The surface this binder covers is a mostly helical patch on a dual specificity protein phosphatase, where exposed hydrophobic side chains lie beside charged ones. The binder, a miniprotein of 85 residues, meets it with a β-sheet and neighbouring loops.

Target: MSYTSKLPASWNDTPPPRKENRADLTKHRVTHILNAAHSKRGVEPDIYECMEITYMGIEAHDPCGFDMSVNFRAAADFIHRALSRGGKVLVHCHVGVSRSATLVLAYLMLKHNLSLVEAICAVKQNRGVFPNRGFLRQLIRLDGQLFGKH

Starting binder: MSEYKEVLAIILLGDVFVLVSKDGDGFLVDIISKDDKEVEEFYAKNFEEFWSKLEEFGKDNGFSFDESDFETIEELKEFFLNYNQ

Backbone model:
Amino acid sequence: MSYTSKLPASWNDTPPPRKENRADLTKHRVTHILNAAHSKRGVEPDIYECMEITYMGIEAHDPCGFDMSVNFRAAADFIHRALSRGGKVLVHCHVGVSRSATLVLAYLMLKHNLSLVEAICAVKQNRGVFPNRGFLRQLIRLDGQLFGKH
Amino acid sequence: MSEYKEVLAIILLGDVFVLVSKDGDGFLVDIISKDDKEVEEFYAKNFEEFWSKLEEFGKDNGFSFDESDFETIEELKEFFLNYNQ
């Protein structure tokens, strides 16, 4: 079965323009944004509130050793709630794809009972999916927690 | 401190994940078991070296594979070609 309808918008379309693109968010009817690279100096929350877009920011970093796993369930809940209500969710990290890919994979594993391998295959049908080594190992641990025989 | 390497491909191969990252003028390859108990790492400057070392790993761990086991093998070959001239 295809998982295209269960994927966030940013994982089945071209990336947005370089600037924050309010016109594209409106055009594509984005209702929810999960920013995996939230910055305390950013102004994204104020802009999105004005557009009635539900926003979740995670201050995740790309360096090896950052513990993304503490965010897996909250991010999965956010994505799942948005999509279950008929919303359209943009999941991004501004530069690169490692952080956002990791959260999308965790979402599929937690909310659709996919193994890590199944989740990777489901997303690769639409675009490349490349968690960094540290994040991949964290996803492997999640897979063991969810589907391990011990 | 270890720095993030740009991951360019993840290959699903039997009981392992094969992670290919850009590293200088070549590629860093991490082989991670699905239970995270065995981790191997090697450098490869081109596809031939990557394939040779990957086959050696398979022999050392009691499994074999060929190019037909990879759905994206042609994309991977082009990838190595584009990054390594």

All structures and outcomes here come from computational prediction, and real binding may differ.

At the start, binder V7 rests on target F130, F17 on target L116 and I140, L19 on target R133, and I32 on target R137 and I140. The binder's D30 and E41 form salt bridges with target R133, and its D36 with target R137 and R141. Each candidate is made from, and compared with, the best design so far, which we call the incumbent. Changes always refer to the binder.

We begin with E3D, A9T, I10V and K34R. Loop residue E3 has no steady contact, A9 and I10 on the first strand graze target F130, and loop residue K34 grazes target I140. It seems, from the prediction, that this variant binds more strongly than the starting design. V10 now nestles against target I120, F130 and L136, and R34 forms a salt bridge with target D143, while D3 and T9 add no contacts. Better hydrophobic fit and a new charge pair are both plausible causes, though we cannot separate them. All four changes are carried forward.

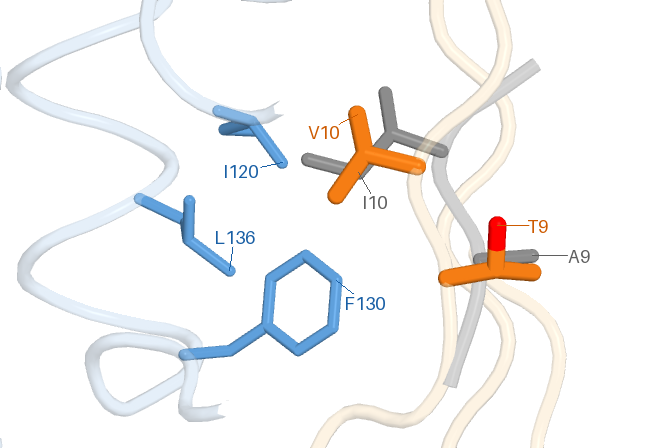
I10V and A9T near target I120, F130 and L136, with the old binder overlaid on the new pose; old side chains are gray, new ones orange and target residues blue. Each close-up shows one of several predicted models, with close polar atoms joined by dashes; some don't hold up in repeat predictions, and the text doesn't count them.

Next, T9Y replaces a first-strand threonine that only brushes target F130. Against the target, T9Y makes for an essentially unchanged binder in the model. The tyrosine skims target K124 and F130, so its ring probably buries too little surface to matter. T9 stays.

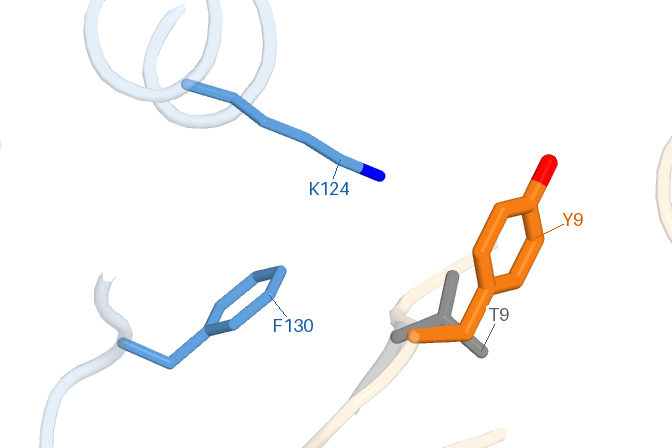
T9Y beside target K124 and F130.

R34E reverses the charge of the loop residue paired with target D143. If it is applied, binding is expected to go down sharply. The model cannot place this variant with confidence. The likely reason is that an attraction becomes a repulsion, with one carboxylate facing another. The incumbent keeps R34.

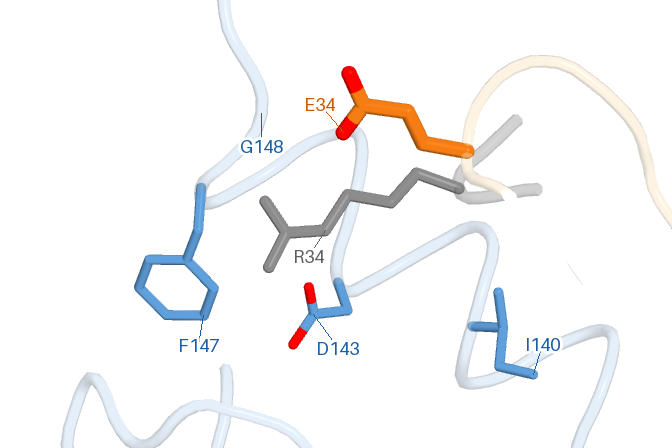
R34E on the incumbent's pose, near target I140, D143, F147 and G148.

Now take F17I, I32V, R34Q and E41D. On the second strand, F17 touches target L116, I140 and D143; on the third, I32 touches target R137 and I140. R34 pairs with target D143, and fourth-strand E41 with target R133. The binder with these changes is predicted to underperform the incumbent badly, and it has no reliable pose. Smaller hydrophobes, a neutralized arginine and a shorter acid could each weaken the interface, so none can be singled out.

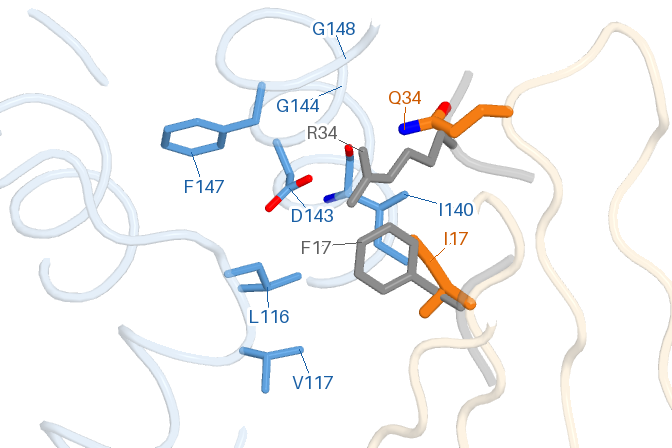
R34Q and F17I on the incumbent's pose, with target L116, V117, I140, D143 and F147.

Another candidate combines V7A, L19V, D30R and R34E. Loop residue V7 lies against target F130, R133 and L136, and second-strand L19 against target L136. Third-strand D30 pairs with target R133, and R34 with target D143. This variant seems, by computation, to bind far less strongly than the incumbent. No trustworthy pose emerges. R34E is already damaging alone, and D30R probably adds a second repulsion, so we learn little about the two smaller hydrophobes.

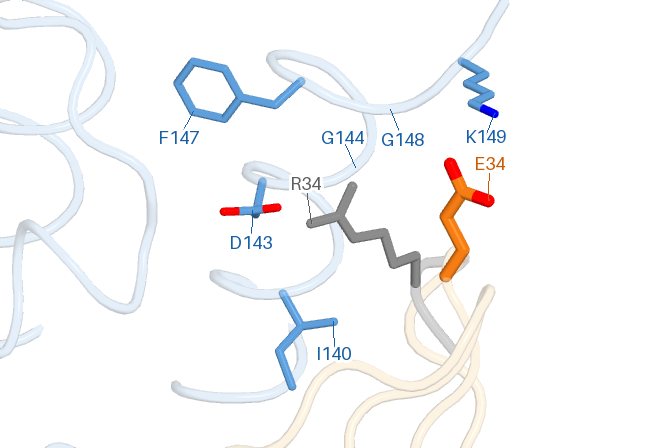
R34E on the incumbent's pose, near target I140, D143, G144 and F147.

Consider V7M, V10L, R34F and E41Y. Both valines touch target F130 and L136, while R34 and E41 bridge to target D143 and R133, respectively. Together the changes make for a much worse predicted binder, whose position on the target is unresolved. Aromatic rings cannot replace those charge pairs, and longer side chains may not fit where the valines sit.

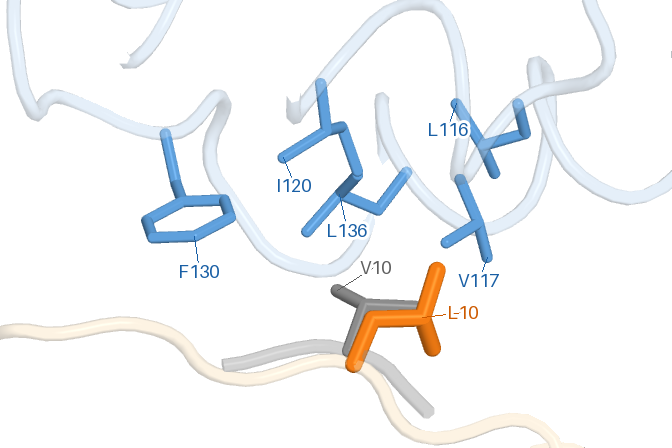
V10L on the incumbent's pose, among target L116, V117, I120, F130 and L136.

L19I swaps a second-strand leucine, which rests on target L136, for its isomer. With this change, predicted binding goes up. I19 touches the same target residue, so the contacts do not explain the gain. Isoleucine branches at the β-carbon and generally suits strands, which may steady the sheet or refine the fit. The new incumbent carries I19.

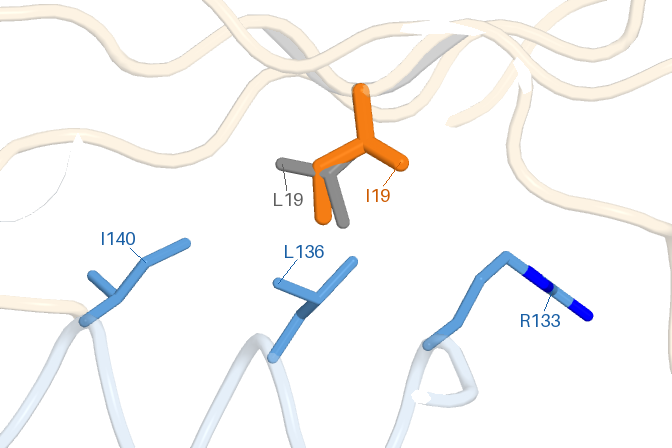
L19I with target R133, L136 and I140.

We turn to V7M, F17I, D36E and E41Q. V7 lies on target F130 and L136, and F17 on target L116, I140 and D143. Loop residue D36 pairs with target R137, and E41 with target R133. The resulting binder falls far short of the incumbent in the prediction and cannot be confidently placed. Reshaping two hydrophobic contacts while removing a charge beside R133 may be more than the interface can absorb.

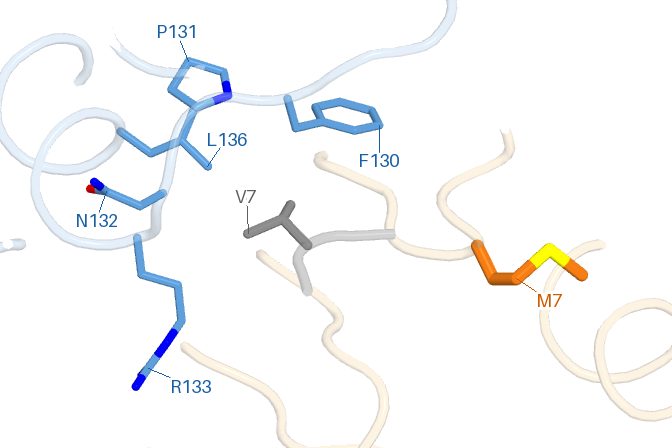
V7M on the incumbent's pose, near target F130, P131, N132, R133 and L136.

D30E adds one methylene to the third-strand acid that pairs with target R133. It seems that this variant binds much less strongly than the incumbent in the model. E30 keeps the salt bridge and also lies against R133, and binder D36 gains a backbone hydrogen bond to target R137. However, binder E41 loses its bridge to R133. The longer acid may disturb an arrangement in which the arginine is shared, a reminder that keeping a charge does not guarantee keeping its geometry. D30 stays.

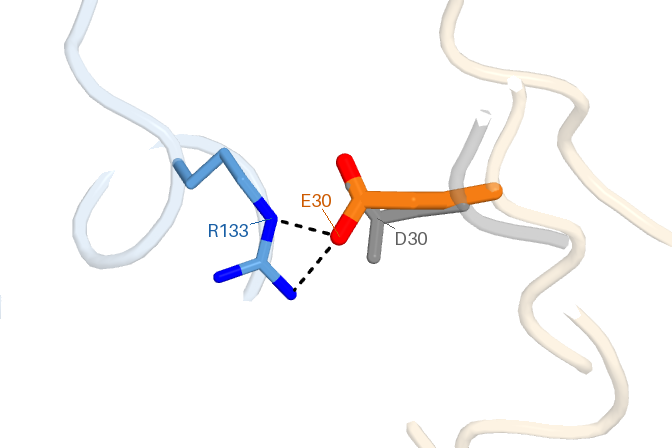
D30E and target R133.

Next come K5H, L8F, F17L and E41V. Loop residue K5 grazes target R133, and first-strand L8 grazes target F130. F17 covers target L116, I140 and D143, while E41 pairs with target R133. The set makes for a far worse binder by prediction, and the pose shifts. F8 settles against target I120, K124 and F130, with a backbone hydrogen bond to K124, and L17 still reaches L116 and I140. But V41 cannot form a salt bridge, and binder V7 and V10 both leave F130. The new contacts apparently fail to pay for those lost.

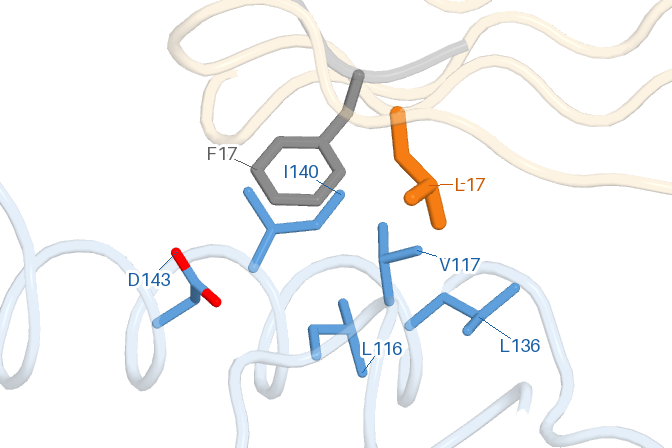
F17L among target L116, V117, L136, I140 and D143.

D36G removes a loop side chain that leans on target R137 and forms a salt bridge with it. If it is applied, binding is expected to stay roughly flat. G36 makes a backbone hydrogen bond to R137, and nearby binder E38 takes over the salt bridge. This handover probably explains why the aspartate can be spared. With no clear gain, the incumbent stands.

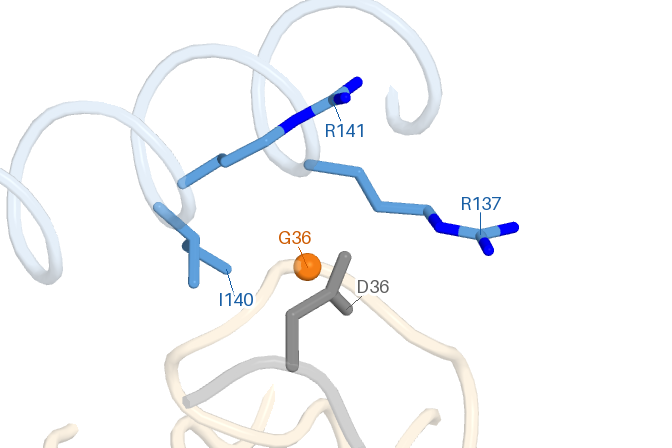
D36G near target R137, I140 and R141.

Now consider V7L, F17N, S33M and D36H. V7 touches target F130 and L136, F17 touches target L116, I140 and D143, loop residue S33 brushes target I140, and D36 pairs with target R137. This binder is modelled to underperform the incumbent by a wide margin, with no dependable pose. One suspect is the polar asparagine, a poor partner for leucine and isoleucine, although the other changes may contribute.

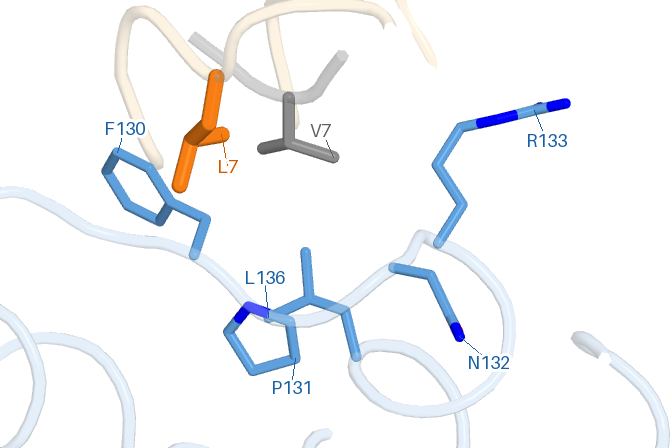
V7L on the incumbent's pose, near target F130, P131, N132, R133 and L136.

I11T, F17V, I19E and I32L all fall in the sheet. I11 grazes target V117, F17 covers target L116, I140 and D143, I19 meets target L136, and I32 meets target R137 and I140. The variant appears in the model to bind far more weakly, and its placement is uncertain. Burying a glutamate against L136 would be costly, and valine offers much less surface than phenylalanine. Either could account for the loss.

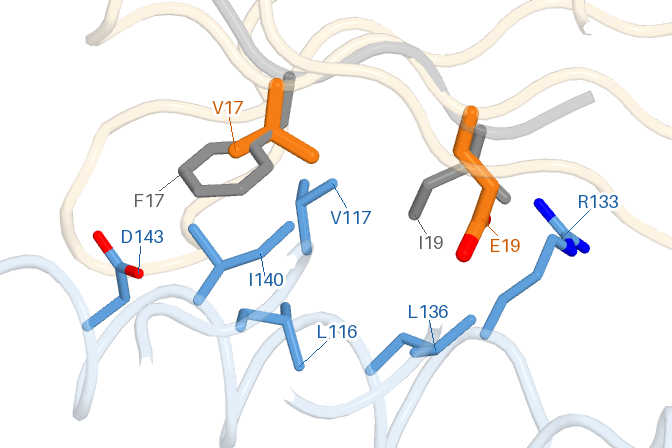
F17V and I19E on the incumbent's pose, with target L116, V117, R133, L136, I140 and D143.

Take I11A, I19L, D30S and R34A. I11 brushes target V117 and I19 rests on target L136, while D30 and R34 pair with target R133 and D143, respectively. These changes make for a much poorer predicted binder, in a shifted pose. S30 has no steady partner, and A34 touches target I140 and makes a backbone hydrogen bond to target R141. Binder L19 moves onto target F130 as V10 leaves it. The missing salt bridges may normally help hold the sheet in register, and the candidate also undoes the favorable L19I.

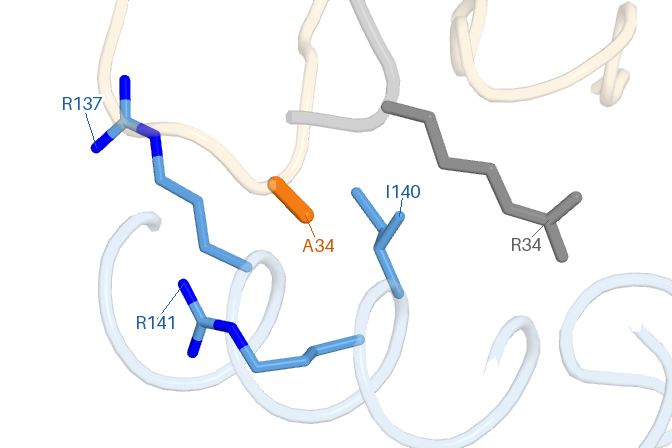
R34A near target R137, I140 and R141, with the old binder overlaid on the new pose.

L12W puts a large ring on the first strand, where leucine just reaches target V117. If it is applied, computed binding drops steeply. The binder adopts a different pose, with W12 grazing target G128. A rigid, bulky indole perhaps cannot be accommodated in the original arrangement, showing that even a position with little contact can matter. L12 stays.

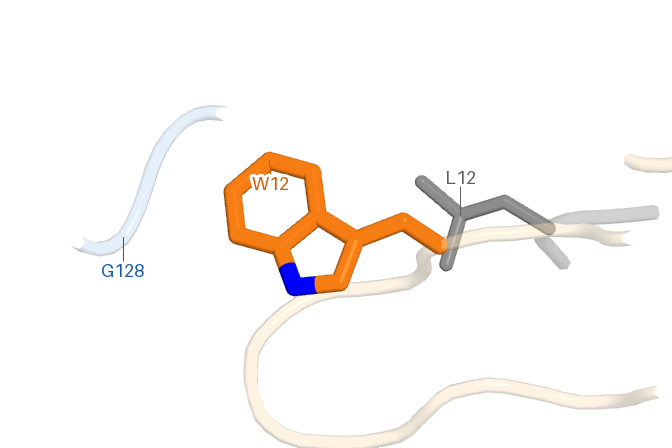
L12W and target G128, with the old binder overlaid on the new pose.

Next are S2N, L12R, D36G and V39L. Loop residue S2 has no steady contact, L12 grazes target V117, D36 pairs with target R137, and fourth-strand V39 grazes that same arginine. The binder with these changes is predicted to outbind the incumbent. N2 brushes target C64, R12 brushes target V117 and D143, and L39 has no steady partner. G36 again hydrogen-bonds to R137 through the backbone while E38 supplies the salt bridge, and binder K5 now lies against target R133.

Since D36G alone is about neutral, the gain presumably needs at least one of the other changes. R12 is long but flexible, unlike tryptophan, and may help by bringing positive charge near D143. All four are carried forward.

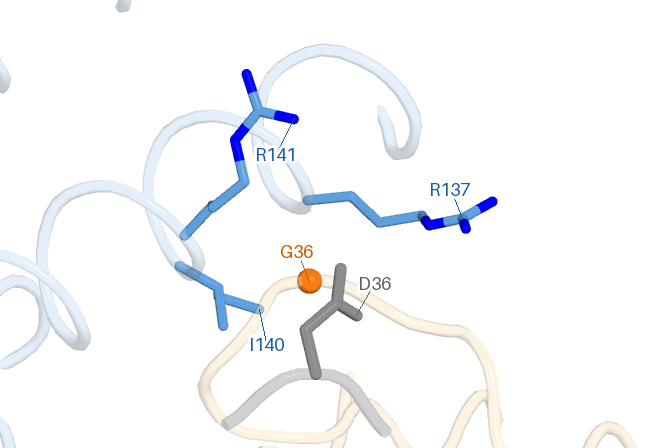
D36G with target R137, I140 and R141.

Now take N2H, D3Q, F17V and D35W. Loop residues N2, D3 and D35 lightly touch target C64, R133 and R141, respectively, while F17 lies on target L116, I140 and D143. It seems that this variant binds far less strongly than the incumbent, as modelled, and it finds no reliable pose. Losing the phenyl ring is a likely cause because the other residues make so little contact, but the added tryptophan could also interfere.

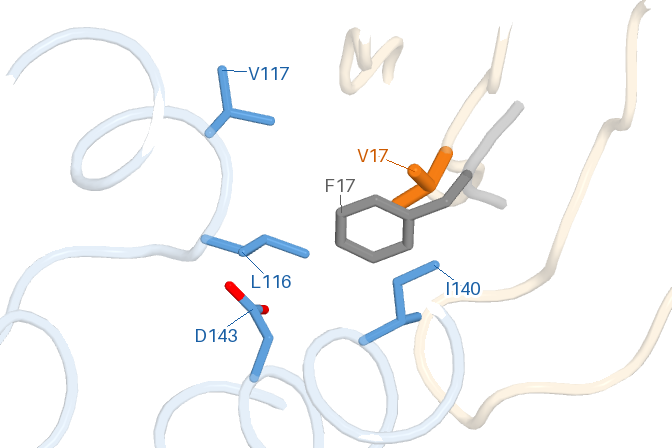
F17V among target L116, V117, I140 and D143.

The best design overall is therefore the incumbent carrying S2N, E3D, A9T, I10V, L12R, L19I, K34R, D36G and V39L. It is predicted to bind far better than the starting design, and its interface is modelled with confidence.

Final binder: MNDYKEVLTVIRLGDVFVIVSKDGDGFLVDIISRDGKELEEFYAKNFEEFWSKLEEFGKDNGFSFDESDFETIEELKEFFLNYNQ

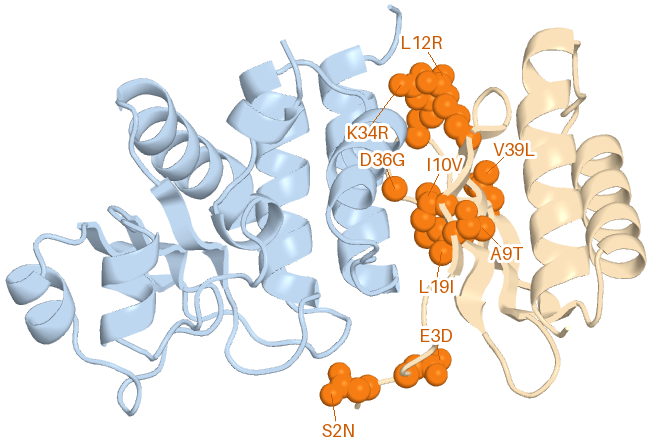
The whole final complex, with the target pale blue, the binder pale orange and the side chains that differ from the start as orange spheres.

What does this target want? The predictions favor a closely fitted hydrophobic centre. Compact valines at binder positions 7 and 10 cover target F130 and L136, phenylalanine at 17 covers L116 and I140, and isoleucines at 19 and 32 meet L136 and I140. Only position 19 is tested alone, and there isoleucine is preferred to leucine. Every candidate that replaces V7, F17 or I32 fares much worse, but always with other changes present.

Around that centre, the predictions favor complementary charges with the proper reach: a short aspartate at binder position 30 and a glutamate at 41 for target R133, and an arginine at 34 for target D143. Target R137 can be served either by binder D36 or by E38 together with the backbone of G36. Position 9 tolerates a larger side chain without benefit. The things to avoid are an acid at 34, a longer acid at 30, tryptophan at 12 and, more tentatively, polar side chains in the hydrophobic centre.